Substitutions in a minibinder against a HIT domain-containing protein

The target was a HIT domain-containing protein with this sequence: MRYSKPIAESNPFTLDPRLAHDTLRLGALDLCDVLLFDDSRYDWVILVPRVADCVELLDLDADQQILLATEIKYISERLKQRQPSAKLNIGALGNVVSQLHVHILLRHPDDPAWPGPVWGHSPAQRHSNDSAAQRLADFREFLF

The starting minibinder had this sequence: MMITFEYEGEKLYAYDEDGNEYAERNKNGATLLKDFASDDSLTNQIIKDMREIYKIFKELEKKQ

Modelled complex:
């Protein structure tokens, strides 16, 4: 089945520049952009609802909140399938970047911040260019 | 820009006017084969359209 249409820029949503700078783009789900946080120490996904002016969860309507929960569950399941013994941490912290974004990451007893939270623990260890390309390809394959 | 969508093998493909693959989508989501980092607005519109078109073609396939 085949269909063609003109596509023009009309969606007002823009990913926050700090999120874009600190992440690698994996792909998209129905509601969210799917990002990999650029820290080689962690399997750390960020979901960003593609909704303009979205700061708090309450800025999403009821259907969007259900869809967000569904997408959090989907990413969580895929991460746990890869590493069944890891602990999930899930959170949204808006004090630095106010655009609504949801962190979903795997934690291990050997990780640098264990048992504390990763937020504010230590500076990110960014991927090398070759490592980033390999991580993107790997994550795209098992998430999509 | 004119985008062509093709549904085949439970996947939706998006091609630009030159025939280059722009993105593909399955039931789970979309991956981008062309770097849109500099054009979030166009990327967002294409992702939205692929979601809607995928649902339509999946419904048509299901009714066969």
């Amino acid at each position: 089945m085949r269909y063609s249409k003109p596509i023009a820029e009309s969606n007002p949503f823009t990913l926050d520049p700090r999120l874009a700078h600190d992440t690698l783009r994996l792909g998209a789900l129905d509601l969210c952009d799917v990002l990999l946080f650029d820290d080689s120490r962690y399997d750390w996904v960020i979901l960003v609802p593609r909704v303009a002016d979205c700061v708090e969860l309450l800025d999403l309507d009821a259907d969007q909140q259900i869809l967000l929960a569904t997408e959090i569950k989907y990413i969580s399941e895929r991460l746990k399938q890869r590493q069944p013994s890891a602990k999930l941490n899930i959170g949204a912290l808006g004090n630095v970047v106010s655009q609504l974004h949801v962190h979903i990451l795997l934690r291990h007893p050997d990780d640098p911040a264990w048992p504390g939270p990763v937020w504010g623990h230590s500076p990110a260890q960014r991927h090398s260019n070759d490592s980033a390309a390999q991580r993107l390809a790997d994550f795209r394959e098992f998430l999509f | 820009m004119m985008i062509t969508f093709e549904y085949e093998g439970e996947k939706l493909y998006a091609y630009d006017e030159d025939g280059n693959e722009y993105a593909e989508r399955n039931k789970n989501g979309a991956t981008l084969l062309k770097d849109f980092a500099s054009d979030d607005s166009l990327t967002n519109q294409i992702i939205k359209d692929m979601r809607e078109i995928y649902k339509i073609f999946k419904e048509l396939e299901k009714k066969q």

All complexes of target and binder were modelled, so the structures and binding outcomes are predictions rather than measurements.

The first mutant, A30->E + L42->K, ranked worse than the starting design. The binder's A30, in its fourth strand, had formed a backbone hydrogen bond with target A28, while L42, in its helix, had rested against target I7. The mutant could not be placed reliably on the target. Putting charges into nonpolar surroundings may have been costly, though either substitution could have been responsible.

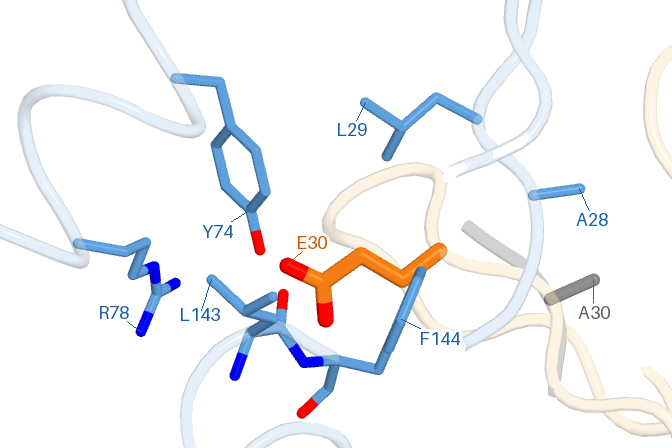
A30->E, laid onto the earlier design's pose near target A28, L29, Y74 and F144, with the old side chain gray, the new one orange and target residues blue. Only one of the repeated predictions is pictured each time, with dashes for its possible hydrogen bonds; the text counts only contacts that most of the models share.

Y13->F + F57->K ranked better and became the best design so far. Binder position 13, in the second strand, had no lasting target contact with either side chain. In the helix, F57 had lain across target M1, R2 and Y3, whereas lysine reached only M1. Elsewhere, binder E6 met target R2, and binder A30 traded its backbone hydrogen bond for contact with target Y74 and F144. Binder S41 and N44 each lost an interaction. These mixed changes did not clearly explain the gain.

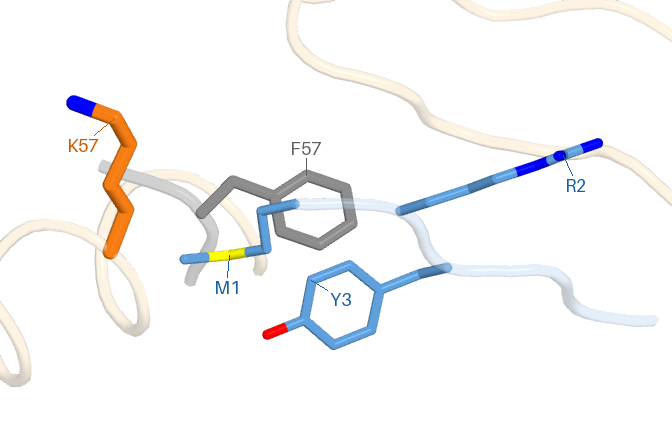
F57->K beside target M1, R2 and Y3.

With A30->F added, the predicted effect was large and positive. Alanine had touched target Y74 and F144, and phenylalanine kept these while extending to L29, V34 and L143. Binder K11, E24 and N26 also came against target F144. The ring probably filled a hydrophobic pocket that a methyl group had left mostly empty. This mutant became the best design so far.

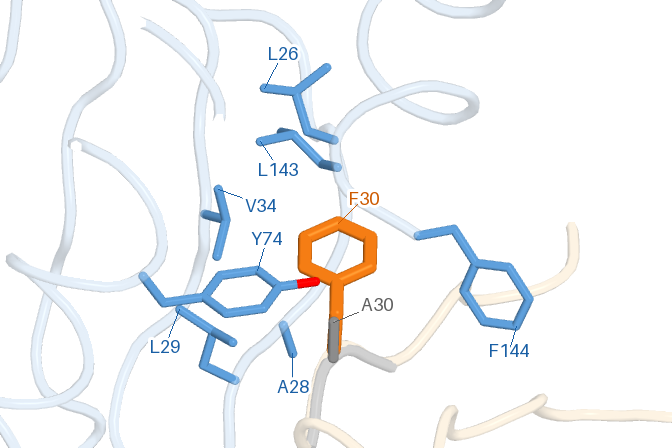
A30->F among target L29, V34, Y74, L143 and F144.

M2->V + Q45->Y + R51->Q ranked far worse than that design and was dropped. Binder M2, in the first strand, had stretched along target S4, K5 and P6, while Q45 and R51 in the helix had touched target A8 and D30, respectively. No dependable binding arrangement emerged. A shorter side chain at 2, added bulk at 45 or the loss of positive charge near D30 could each have contributed.

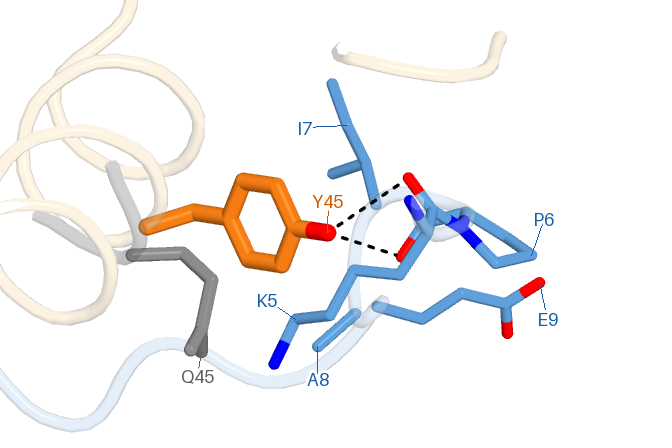
Q45->Y near target I7, A8 and E9.

For T4->D + E6->W, the predicted effect was strongly negative. Both positions lay in the binder's first strand, where both had contacted target R2 and T4 had hydrogen-bonded to target S4. The mutant's position on the target was uncertain. Aspartate is a poorer strand former than threonine, and tryptophan removed a charge complementary to R2, so there were plausible costs at both sites.

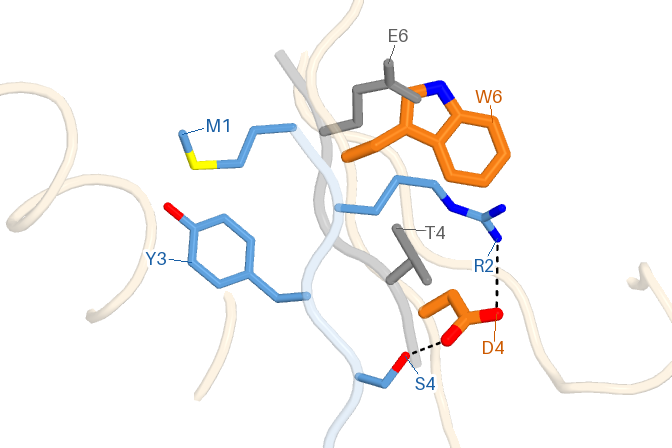
T4->D + E6->W beside target M1, R2, Y3 and S4.

T4->L + F30->L also ranked far worse, with no trustworthy model of the complex. Leucine at binder position 4 lacked the hydroxyl for a hydrogen bond to target S4. At 30 it replaced the ring that had spanned the pocket from target V34 to F144. This pair alone could not show which loss mattered more.

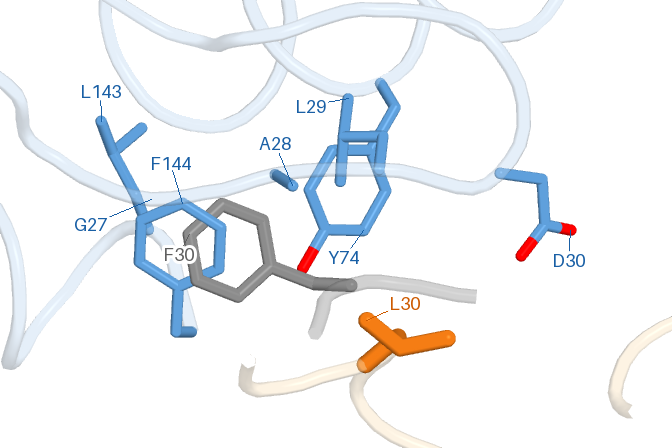
F30->L near target L29, Y74, L143 and F144.

The mutant F5->G + Y7->H ranked far worse. Binder F5 and Y7 had paired through their backbones with target Y3 and M1, respectively, and their rings had leaned on target K5 and M1. The new complex was too uncertain to read. Glycine may have loosened the paired strand as well as removing a ring, although histidine could have shared the blame.

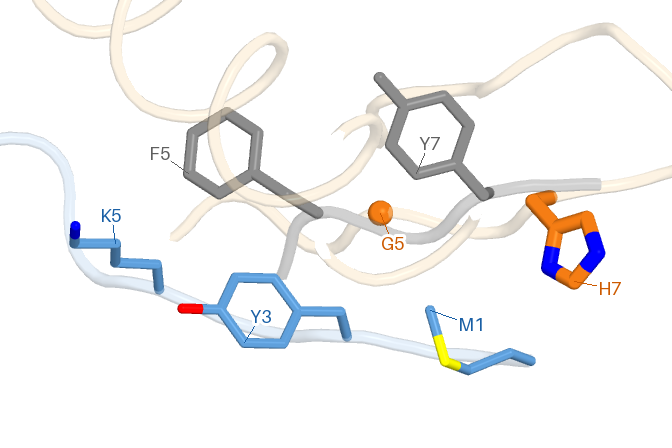
F5->G + Y7->H opposite target M1, Y3 and K5.

N44->S ranked about the same, and the best design so far was retained. In the binder's helix, asparagine had contacted target N11 and R50 and hydrogen-bonded to the latter. The shorter serine only grazed target F13 and R50. That hydrogen bond apparently contributed little, perhaps because water could satisfy the same polar groups.

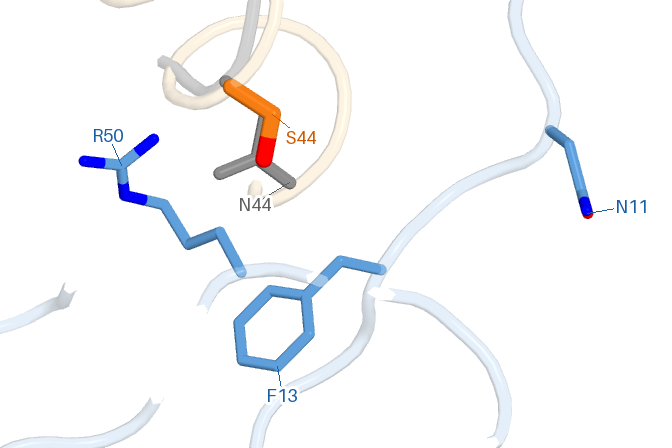
N44->S near target N11, F13 and R50.

The predicted effect of N44->L + Q45->E was negative. Binder L44 lay against target F13 and R50 without the former hydrogen bond, and position 45 shifted from target A8 to I7. Binder E6, L33 and I47 lost contact with target R2, G27 and D30, respectively. Since serine had been tolerated at 44, the cost more likely came from leucine's bulk or the new charge at 45 than from the missing bond.

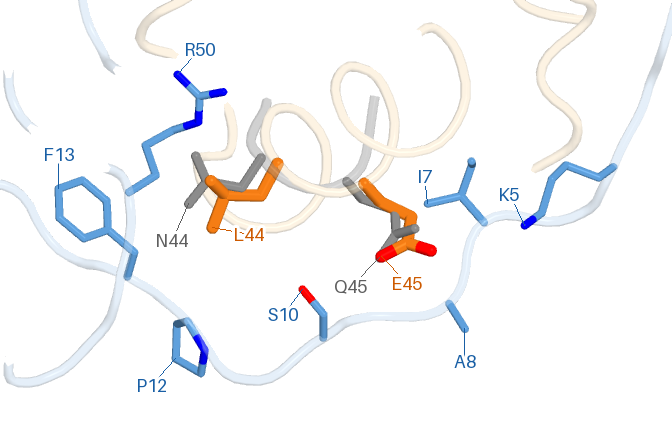
N44->L + Q45->E near target I7, A8, F13 and R50.

F5->Y + R25->Y + L60->F ranked far worse and yielded no reliable placement. The substitutions added a hydroxyl to the binder ring beside target K5, removed the salt bridge from binder R25 in the third strand to target D30, and enlarged a helix residue that had only brushed target M1. Losing the charge pair was a plausible cause, but it was not tested separately.

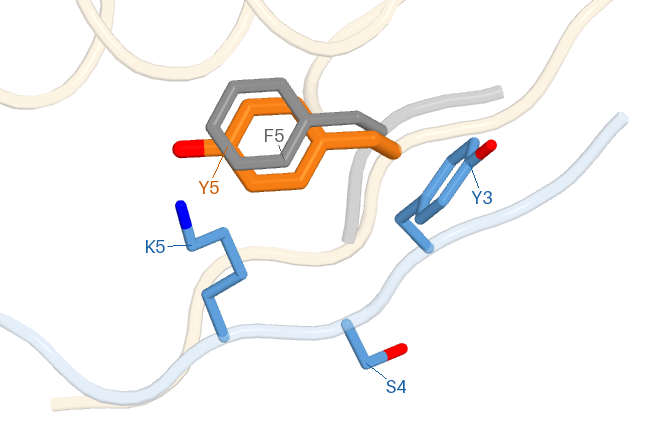
F5->Y, laid onto the earlier design's pose, beside target Y3, S4 and K5.

F30->L alone had a large negative predicted effect. Where the binder's phenylalanine had nestled among target L29, V34, Y74, L143 and F144, leucine left the whole complex uncertain. This substitution was therefore enough to account for the earlier result with T4->L + F30->L. Hydrophobicity alone seemed insufficient, and the pocket probably favored the reach and flat face of a ring.

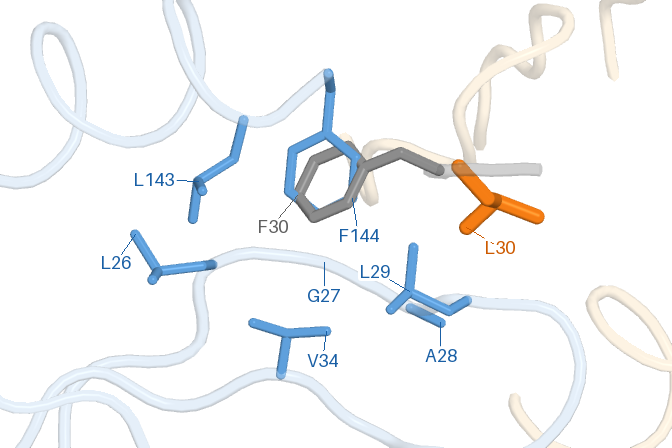
F30->L among target L29, V34, L143 and F144.

Y7->L ranked far worse. Like tyrosine, leucine in the binder's first strand kept both the backbone hydrogen bond and the side-chain contact with target M1. Elsewhere, binder F36 gained contact with target R25 and binder L33 left target G27. These small changes did not explain so large a drop, though tyrosine may have helped support the binder's own fold.

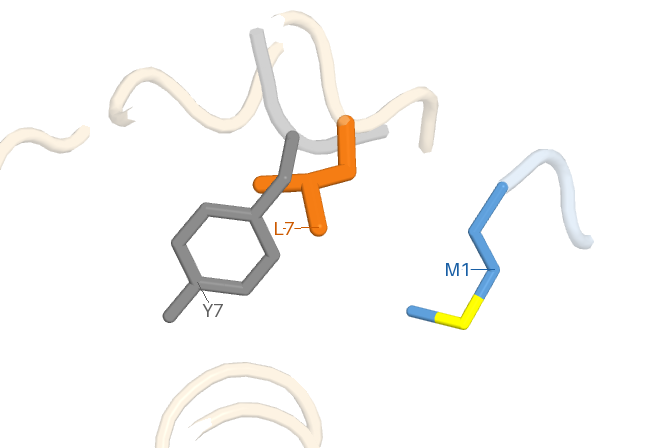
Y7->L beside target M1.

For T4->S + N44->G + I47->Q, the predicted effect was strongly negative, and the binder found no well-defined position. Serine kept a hydroxyl at 4 but lost the branching that favors strands, and glycine at 44 could have weakened the helix. Glutamine made position 47 polar, where isoleucine had sat against target A28, D30 and R50. Their separate effects remained unknown.

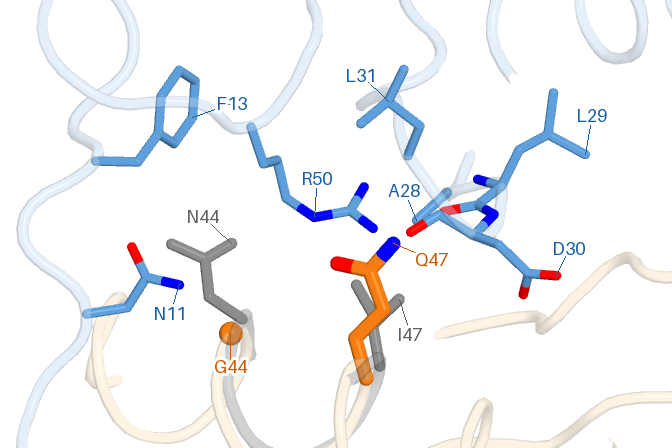
I47->Q + N44->G, laid onto the earlier design's pose, near target N11, F13, A28, D30 and R50.

Y7->F + E24->D + I47->T ranked far worse as well. Binder F7 preserved the interactions with target M1, and D24 in the third strand still touched target F144. Binder T47 gained a hydrogen bond to target R50 but no longer reached A28 or D30, while binder N26 hydrogen-bonded to target Y74. The new bonds may not have repaid the lost packing, although the missing tyrosine hydroxyl or shorter acid could also have mattered.

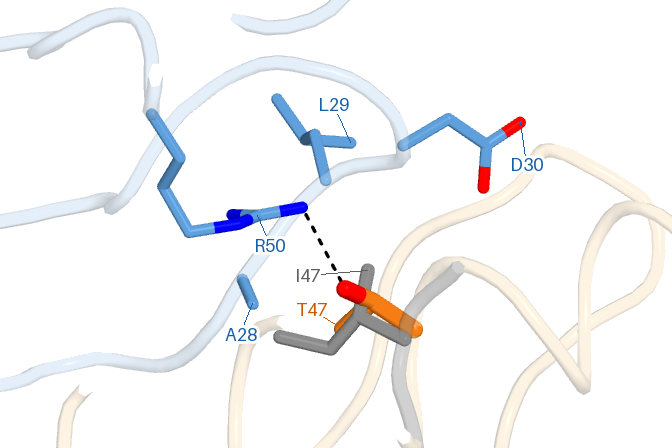
I47->T near target A28, D30 and R50.

T31->V + A37->V + N44->S ranked far better and became the best design so far. In the binder's fourth strand, V31 kept threonine's backbone hydrogen bond and contact with target A28, now with a nonpolar side chain. Loop position 37, previously without a steady contact, formed a backbone-mediated hydrogen bond to target R25, as did binder K34. Binder L33 moved from target G27 to R25, and F30 gained G27. S44 again made only glancing contacts. Because N44->S alone had been neutral, the valines probably supplied the gain, perhaps by settling this strand and loop, but neither was tried alone.

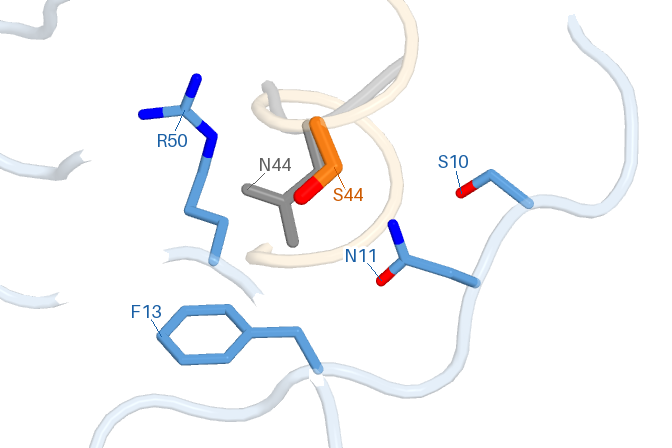
N44->S near target S10, N11, F13 and R50.

Made on this new background, F30->T + S44->L ranked far worse. Binder T30 still touched target L29, Y74 and F144 but fell short of L26, G27, V34 and L143. Binder K11, E24 and N26 also lost target F144. L44 made fuller contact with target N11 and R50 than serine had. An underfilled pocket was the likelier cause, given F30->L, though L44 may have added to the cost.

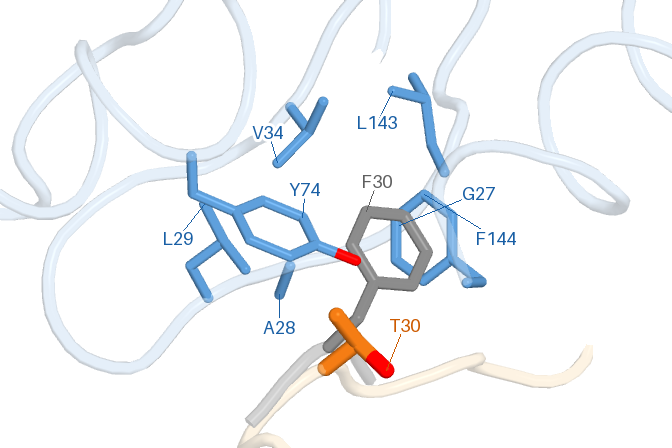
F30->T among target L29, V34, Y74, L143 and F144.

The predicted effect of E24->L was negative. Binder position 24 touched target F144 with either side chain. Binder N26 gained a hydrogen bond to target Y74, but E6 lost target R2 and K34 lost its bond to target R25. Extra hydrophobicity beside F144 brought no evident benefit, and the local contacts did not explain the decline.

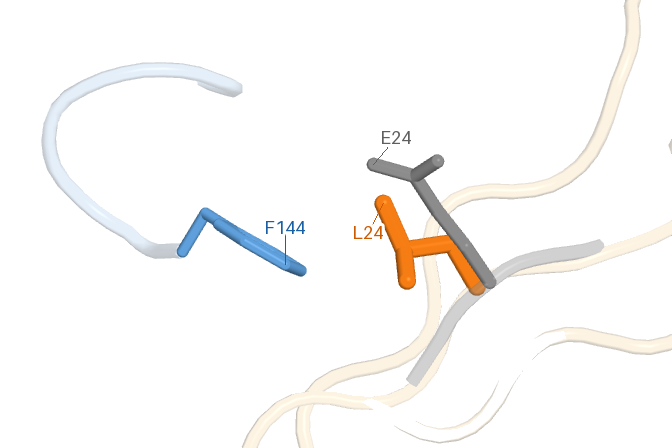
E24->L beside target F144.

The best design overall carried Y13->F + A30->F + T31->V + A37->V + N44->S + F57->K and ranked far better than the start, with a confidently predicted interface. Its sequence was: MMITFEYEGEKLFAYDEDGNEYAERNKNGFVLLKDFVSDDSLTSQIIKDMREIYKIKKELEKKQ

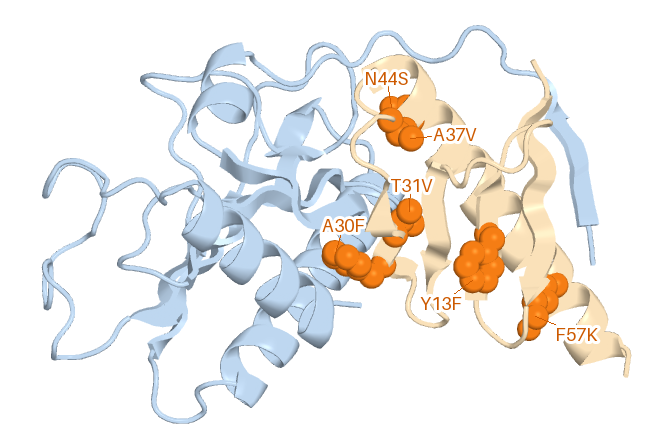
The final complex, with the target pale blue, the binder pale orange and side chains that differ from the start as orange spheres.

Above all, the predictions favored phenylalanine at binder position 30, filling the target pocket lined by L29, V34, Y74, L143 and F144. Alanine ranked far below it, and so did leucine. Just beyond, they favored the combination with valines at 31 and 37, in which the binder's backbone hydrogen-bonded to target A28 and R25. They also favored an intact first strand paired with target M1 through I7. Tyrosine at binder position 7 had the clearest support there, while T4, F5 and E6 were changed only in combinations, all of which ranked far worse.

On less direct evidence, the predictions favored positive binder residues at 25 and 51 facing target D30, and the nonpolar L42 and I47 against target I7 and A28. Glutamate was preferred to leucine at 24, and either asparagine or serine served at 44. The changes to avoid were shrinking the ring at 30, replacing Y7 and, more tentatively, putting glycine into the paired strand or helix, or exchanging nonpolar packing for charged or polar side chains.